The target was an RNA-binding S4 domain-containing protein from Bacillota, or possibly just one domain of it, and the binder was a nanobody of 126 residues. All structures and effects on binding described here were computed, not measured.

Target: MTAKKIEITTEYIKLDSFLKFCGAALTGGQAKEMVKSGAVKVNNEICFQRGRKLKAGDEILIETAGARYVVEKKT

Starting nanobody: QVQLVESGGGLVQAGDSLRLSCAASGRTDSILMGGWFRQALGKEREFVAVIGLVAGRTYYTDSVKGRFTISRDNAKNTVYLQMNSLKPEDTAVYYCARGGGGLGWDPTDLGDYDYWGQGTQVTVSS

Predicted starting complex, target first:
């Protein structure tokens, strides 16, 4: 499973914003539900924190969808 | 540059089904969502359905929930709209669209889609 590279222009992005930013969630409600239900792993650990700050190099996995993302800093 | 080609429109009777296809070609690696909009005669173009191309989550306008299903085949760079239990009110030109996401994007907003097809007519007679 190849990770989709997602570029950010800021130092970090919050997890719930990231899920919408990259299209893993299509609404804020979907992003909230995904995190609260434990559907999202950050660096191979389930993350329940919607406000988790993601930085370049962080990996996000949604196991039920087989979707993997990597945060990259836009240079 | 991305090009979108719709197919599958036509004239059908109320209660019938149609399947619309939207094939994308070109550089699609930055495209994160695929959607369908429609425009009835004399009305503004309106959101119908959207699918996230990586995770596959979907979202629909209320009037089509339970009747329409959006899906994707990433290997073919194609998004489908299966339209069941069609009603005369579904008569419109259907447009496929693709967008890249980003901060502040709204999957129901026409302005957040970068690429559009030319449209395919769907006509549902009573």
């Amino acid at each position: 499973m190849t990770a989709k590279k997602i570029e950010i222009t800021t130092e970090y992005i919050k997890l719930d914003s990231f899920l919408k930013f990259c299209g893993a969630a299509l609404t804020g409600g979907q992003a909230k539900e995904m995190v609260k239900s434990g559907a999202v792993k950050v660096n191979n650990e389930i993350c329940f924190q919607r406000g988790r700050k993601l930085k370049a190099g962080d990996e996000i996995l949604i196991e039920t969808a087989g979707a993997r993302y990597v945060v990259e800093k836009k240079t | 540059q991305v090009q979108l080609v719709e197919s599958g429109g036509g004239l059908v009777q109320a209660g019938d089904s149609l399947r619309l296809s939207c094939a994308a070609s070109g550089r699609t690696d930055s495209i994160l969502m695929g959607g369908w909009f429609r425009q009835a005669l004399g009305k503004e173009r309106e959101f119908v359905a959207v699918i996230g191309l990586v995770a596959g989550r979907t979202y629909y306008t209320d009037s089509v929930k339970g009747r329409f299903t959006i899906s994707r085949d990433n290997a073919k760079n194609t998004v489908y709209l299966q339209m069941n239990s069609l009603k005369p009110e579904d008569t419109a030109v259907y447009y496929c669209a693709r967008g890249g996401g980003g901060l502040g994007w709204d999957p129901t907003d026409l302005g957040d889609y970068d690429y559009w097809g030319q449209g395919t007519q769907v006509t549902v007679s009573s």

The site took in the target's helical residues Ser17, Lys20, Phe21, Cys22, Gln30 and Ala65, its strand residues Lys4, Ile6, Ala67 and Tyr69, and its loop residues Ile13, Gly23, Ala24, Leu26 and Thr27. Every mutation was made in the nanobody, whose numbering here is sequential along the chain rather than by an antibody scheme.

## Design 1: CDR1 and CDR2

Ser30Gly+Arg57Gly was predicted to impair binding relative to the starting design, the initial running best. Ser30 had only grazed the target's Lys4, while Arg57 had lain against its Gln30 and Met34. The variant had no reliable pose, so its contacts could not be read. Removing side chains and loosening two loops may both have cost something.

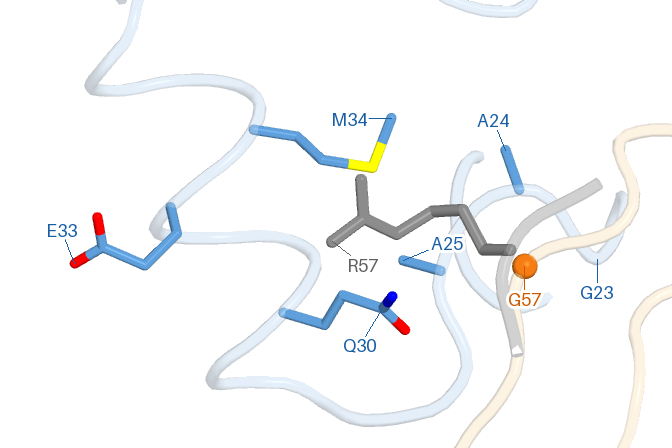
Arg57Gly near target Ala24, Gln30 and Met34, with the old side chain in gray, the new residue in orange and the target in blue. The close-ups each come from a single predicted structure, whose polar contacts are dashed; the discussion ignores those that don't recur across predictions.

## Design 2: CDR2 and CDR3

The calculation disfavored Gly52Ile+Gly102Tyr. Gly52 had sat at the edge of contact with the target's Gly23 and Leu26, and Gly102 had made a main-chain hydrogen bond to the backbone of its Phe21. No dependable placement emerged. Glycine lets backbones approach closely, so either bulky replacement might have held the partners apart.

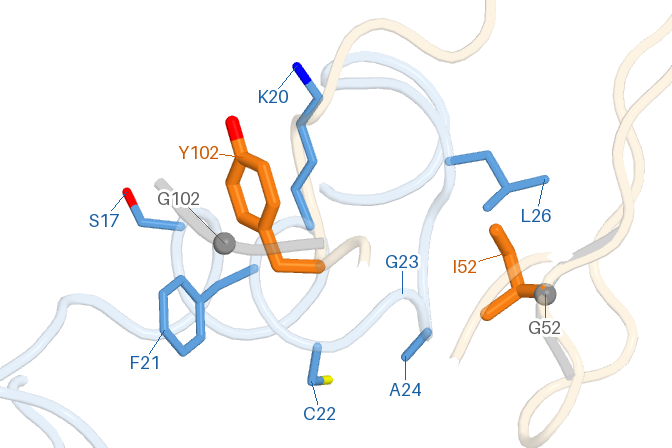
Gly52Ile+Gly102Tyr, overlaid on the earlier pose, beside target Phe21, Gly23 and Leu26.

## Design 3: CDR2

Gly52Ser+Ala55Leu+Arg57Lys was predicted to be deleterious. Ala55 had rested on the target's Ala24, and Gly52 lay near its Gly23, so two small residues facing a small-residue loop were enlarged together. Lysine kept the charge of Arg57 but not its flat guanidinium group. Crowding was plausible, though the uncertain pose could not confirm it.

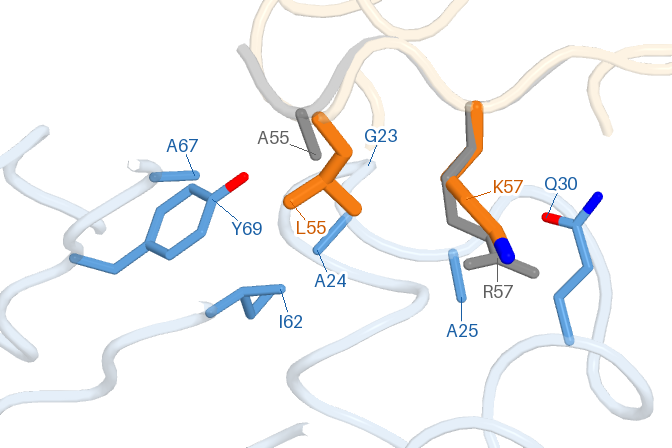
Ala55Leu and Arg57Lys, overlaid on the earlier pose, near target Ala24, Gln30 and Tyr69.

## Design 4: CDR1 and CDR2

Asp29Asn+Tyr59Arg was predicted to impair binding. Asp29 had hydrogen-bonded to the target's Lys4 through its backbone, which asparagine could in principle also do. Tyr59 had covered the target's Leu26 and Thr27, a surface that may suit a ring better than a flexible cation. The variant could not be placed confidently, and neither mutation was tested alone.

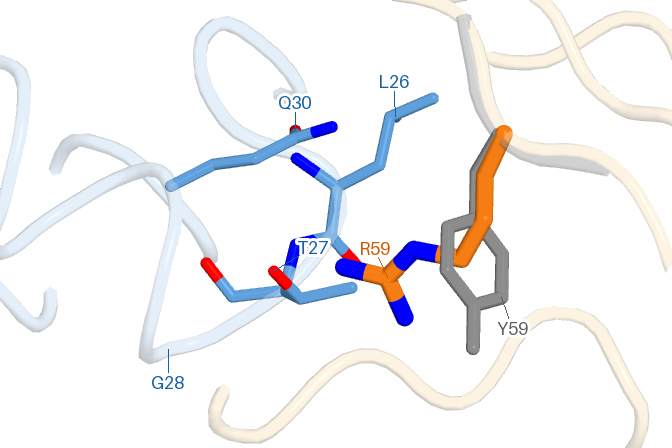
Tyr59Arg, overlaid on the earlier pose, next to target Leu26 and Thr27.

## Design 5: all three CDRs

Ser30Asn+Arg57Gly+Gly102Asp was also disfavored by the calculation. It removed the side chain that had reached the target's Gln30 and Met34, altered a marginal contact with its Lys4, and put a charge where Gly102 met the backbone of its Phe21. With no trustworthy pose, the loss could not be assigned among them.

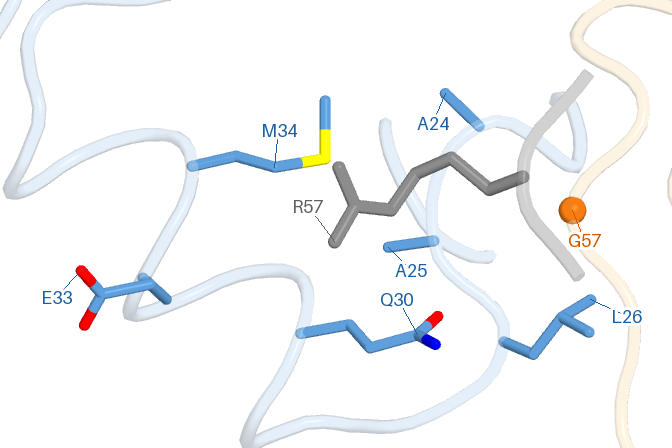
Arg57Gly with target Ala24, Leu26, Gln30 and Met34.

## Design 6: CDR2 and CDR3

Arg57Ser+Leu103Arg+Asp112Tyr was predicted to improve binding and became the running best. Ser57 gave up arginine's contacts with the target's Gln30 and Met34, instead hydrogen-bonding to the backbone of its Ala24 and lying against its Leu26. Arg103 kept leucine's contact with the target's Phe21, extended to its Ile13, and hydrogen-bonded to its Thr10 and the backbone of its Tyr12. Position 112 had no lasting target contact before or after. Either remodelled patch could have supplied the gain, and all three mutations were carried forward.

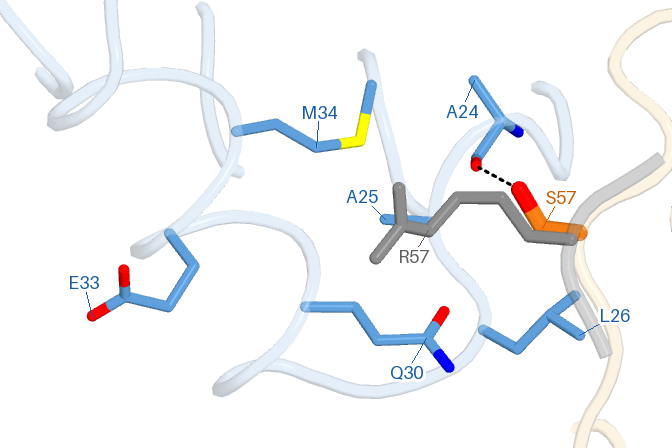
Arg57Ser among target Ala24, Leu26, Gln30 and Met34.

## Design 7: CDR1 and CDR3

Leu32Asn+Gly102Ser was predicted to impair binding severely. In the running best, Leu32 had nestled against the target's Lys4, Ile6 and Cys22, a largely nonpolar patch if one includes the lysine's aliphatic stem. An amide would probably be a poor substitute there, but serine might also have disturbed the backbone pairing of Gly102 with the target's Phe21. The pose was too uncertain to tell.

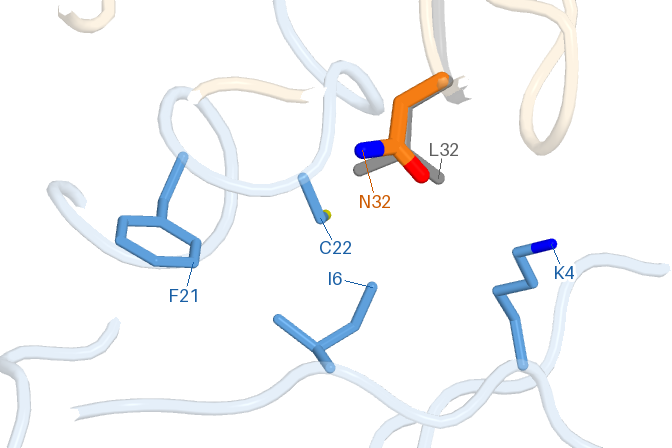
Leu32Asn, overlaid on the earlier pose, facing target Lys4, Ile6 and Cys22.

## Design 8: CDR2

On its own, Thr58Met was predicted to be deleterious. Both threonine and methionine made the same backbone hydrogen bond to the target's Gln30, so the contacts did not explain the loss. Threonine's preference for an extended backbone may have helped support this part of the nanobody.

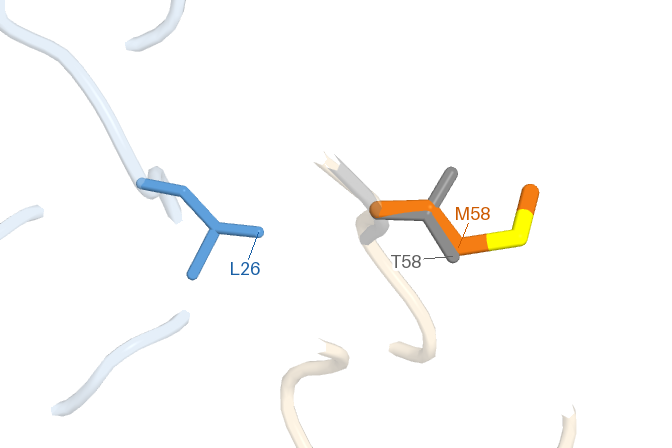
Thr58Met with target Leu26 nearby.

## Design 9: CDR3

The calculation favored Arg103Trp, which joined the running best. Tryptophan lost arginine's hydrogen bonds to the target's Thr10 and Tyr12 but kept the contacts with its Ile13 and Phe21. A broad, rigid indole presumably covered this hydrophobic pair better, and exposed hydrogen bonds, which compete with water, may have been worth little.

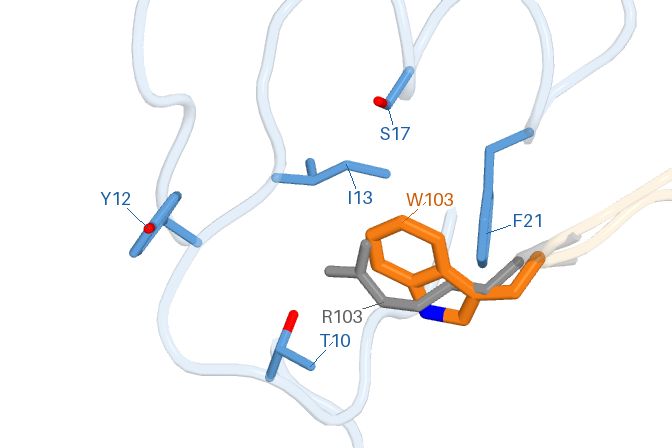
Arg103Trp beside target Thr10, Tyr12, Ile13 and Phe21.

## Design 10: CDR2

Ser57Ile was strongly disfavored by the calculation, and no reliable pose remained. Serine had hydrogen-bonded to the backbone of the target's Ala24 and touched its Leu26. Isoleucine lacks the hydroxyl and branches close to the main chain. Since the long but initially unbranched arginine had been accommodated here, bulk near the backbone was a plausible problem.

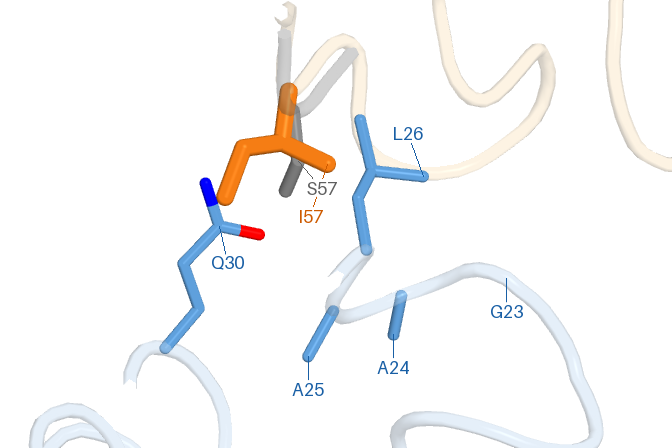
Ser57Ile near target Ala24, Leu26 and Gln30.

## Design 11: CDR1

Met33Trp was predicted to be highly deleterious. Methionine had packed against the target's Gly23, where the lack of a side chain brings a partner right up to the backbone. A rigid indole probably could not adapt to that space as methionine had, although the variant gave no dependable pose to check.

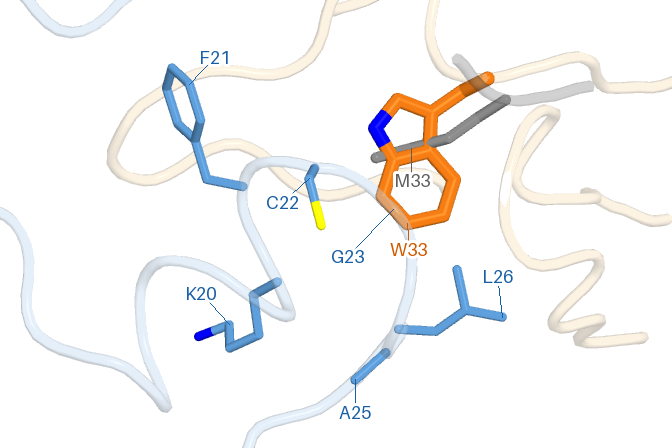
Met33Trp next to target Phe21, Cys22 and Gly23.

## Design 12: CDR2

A large loss of binding was predicted for Ala55Ile. The methyl group of Ala55 had met the target's Ala24, and with isoleucine the nanobody could no longer be placed with confidence. This suggested a snug contact with little spare room, consistent with the Ala55Leu included in design 3.

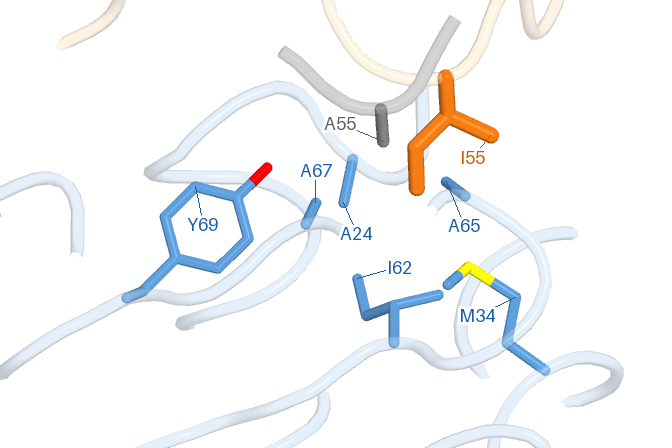
Ala55Ile among target Ala24, Met34, Ala67 and Tyr69.

## Design 13: CDR3

Gly100Ile was predicted to be beneficial and was kept in the running best. Neither residue made a persistent contact with the target, so the interface offered no direct explanation. Isoleucine may have stiffened the glycine-rich loop that presented Gly102 and Trp103.

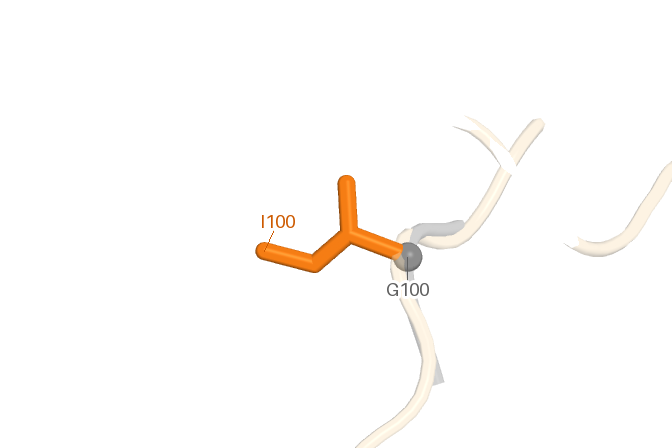
Gly100Ile, with no target residue close enough to be drawn.

## Design 14: CDR1 and CDR2

Ile31Lys+Ser57Lys was predicted to weaken binding greatly. Ile31 had just brushed the target's Lys4, so a lysine there could have brought like charges together. The other lysine replaced the compact serine lying against the target's Ala24 and Leu26. The pose was unreliable, and either mutation could have been responsible.

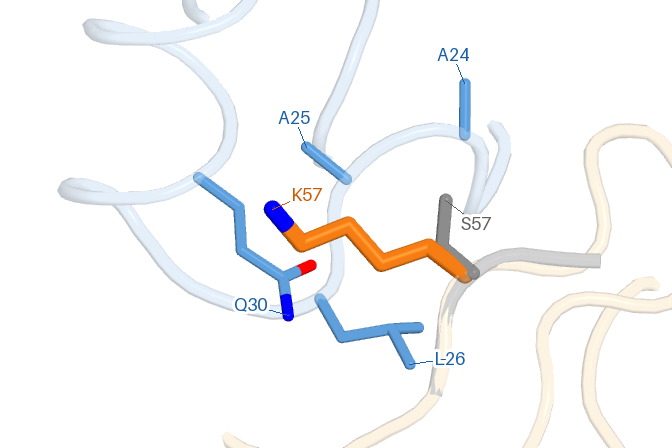
Ser57Lys, overlaid on the earlier pose, near target Ala24, Leu26 and Gln30.

## Design 15: CDR2 and CDR3

The calculation came out heavily against Thr58Pro+Tyr59Leu+Gly101Asn. Proline has no amide hydrogen and restricts the backbone, which could have upset the hydrogen bond from position 58 to the target's Gln30. Leucine removed the ring lying over the target's Leu26 and Thr27, and asparagine added bulk where Gly101 had skimmed its Phe21. No credible pose was available to separate these effects.

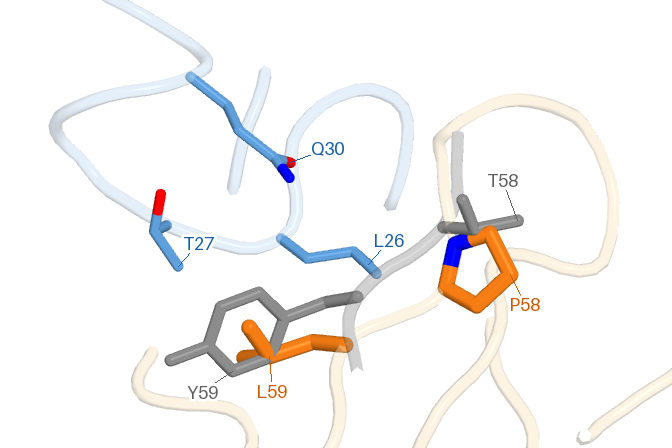
Thr58Pro and Tyr59Leu beside target Leu26, Thr27 and Gln30.

## Design 16: CDR2 and CDR3

Ser57Ala+Gly99Ser was predicted to improve binding, giving a new running best. Ala57 still touched the target's Leu26 but lost the hydrogen bond to its Ala24, so that bond appeared dispensable. Position 99 stayed out of steady contact as either residue. The gain could have come from a small nonpolar group at 57, a less flexible CDR3, or both.

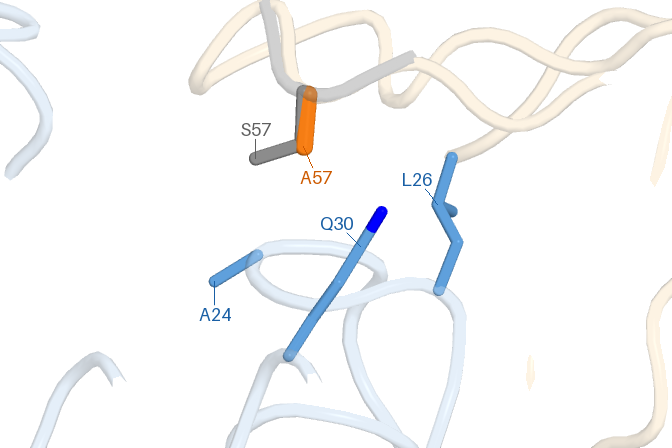
Ser57Ala with target Ala24, Leu26 and Gln30.

## Design 17: CDR1

Leu32Ser was predicted to be strongly deleterious. Leucine had packed against the target's Lys4, Ile6 and Cys22, and the serine variant had no well-determined pose. A short polar side chain probably left that patch unfilled. This echoed design 7, but here the loss could be traced to position 32 alone.

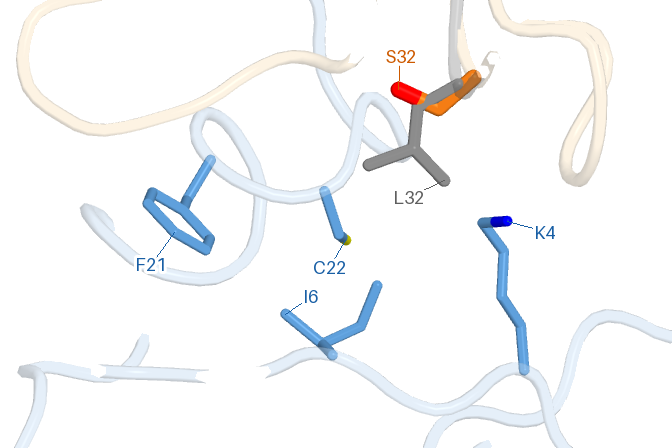
Leu32Ser facing target Lys4, Ile6, Phe21 and Cys22.

## What the target wanted

Design 16 was the overall best, with a confidently modelled interface and much better predicted binding than the start. Its net changes were Arg57Ala+Gly99Ser+Gly100Ile+Leu103Trp+Asp112Tyr.

Final nanobody: QVQLVESGGGLVQAGDSLRLSCAASGRTDSILMGGWFRQALGKEREFVAVIGLVAGATYYTDSVKGRFTISRDNAKNTVYLQMNSLKPEDTAVYYCARSIGGWGWDPTDLGYYDYWGQGTQVTVSS

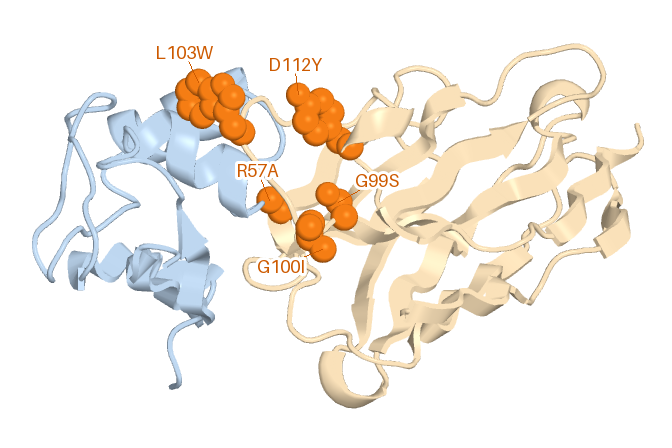
The whole final complex, with the target in pale blue, the nanobody in pale orange and the side chains that differ from the start as orange spheres.

The predictions favored a close, mostly nonpolar fit. The clearest preferences were for leucine at nanobody position 32, against the target's Lys4, Ile6 and Cys22, and tryptophan at 103, over its Ile13 and Phe21. Around the target's Cys22 to Leu26, they favored flexible methionine at 33, alanine at 55, and alanine or serine at 57. The nanobody's Val50, Tyr59 and Trp105 also gathered around the target's Leu26, and its Val54 met the target's Lys4, Ala67 and Tyr69, though none was mutated singly.

The final hydrogen bonds used the nanobody's backbone, at Asp29, Thr58 and Gly102, to reach the target's Lys4, Gln30 and Phe21 respectively. Threonine was preferred to methionine at 58, and every design replacing Gly52 or Gly102 was disfavored, albeit always alongside other mutations. Away from the interface, isoleucine was preferred to glycine at 100. Above all, the predictions argued against a small polar residue at 32, tryptophan at 33, and bulky branched side chains at 55 or 57.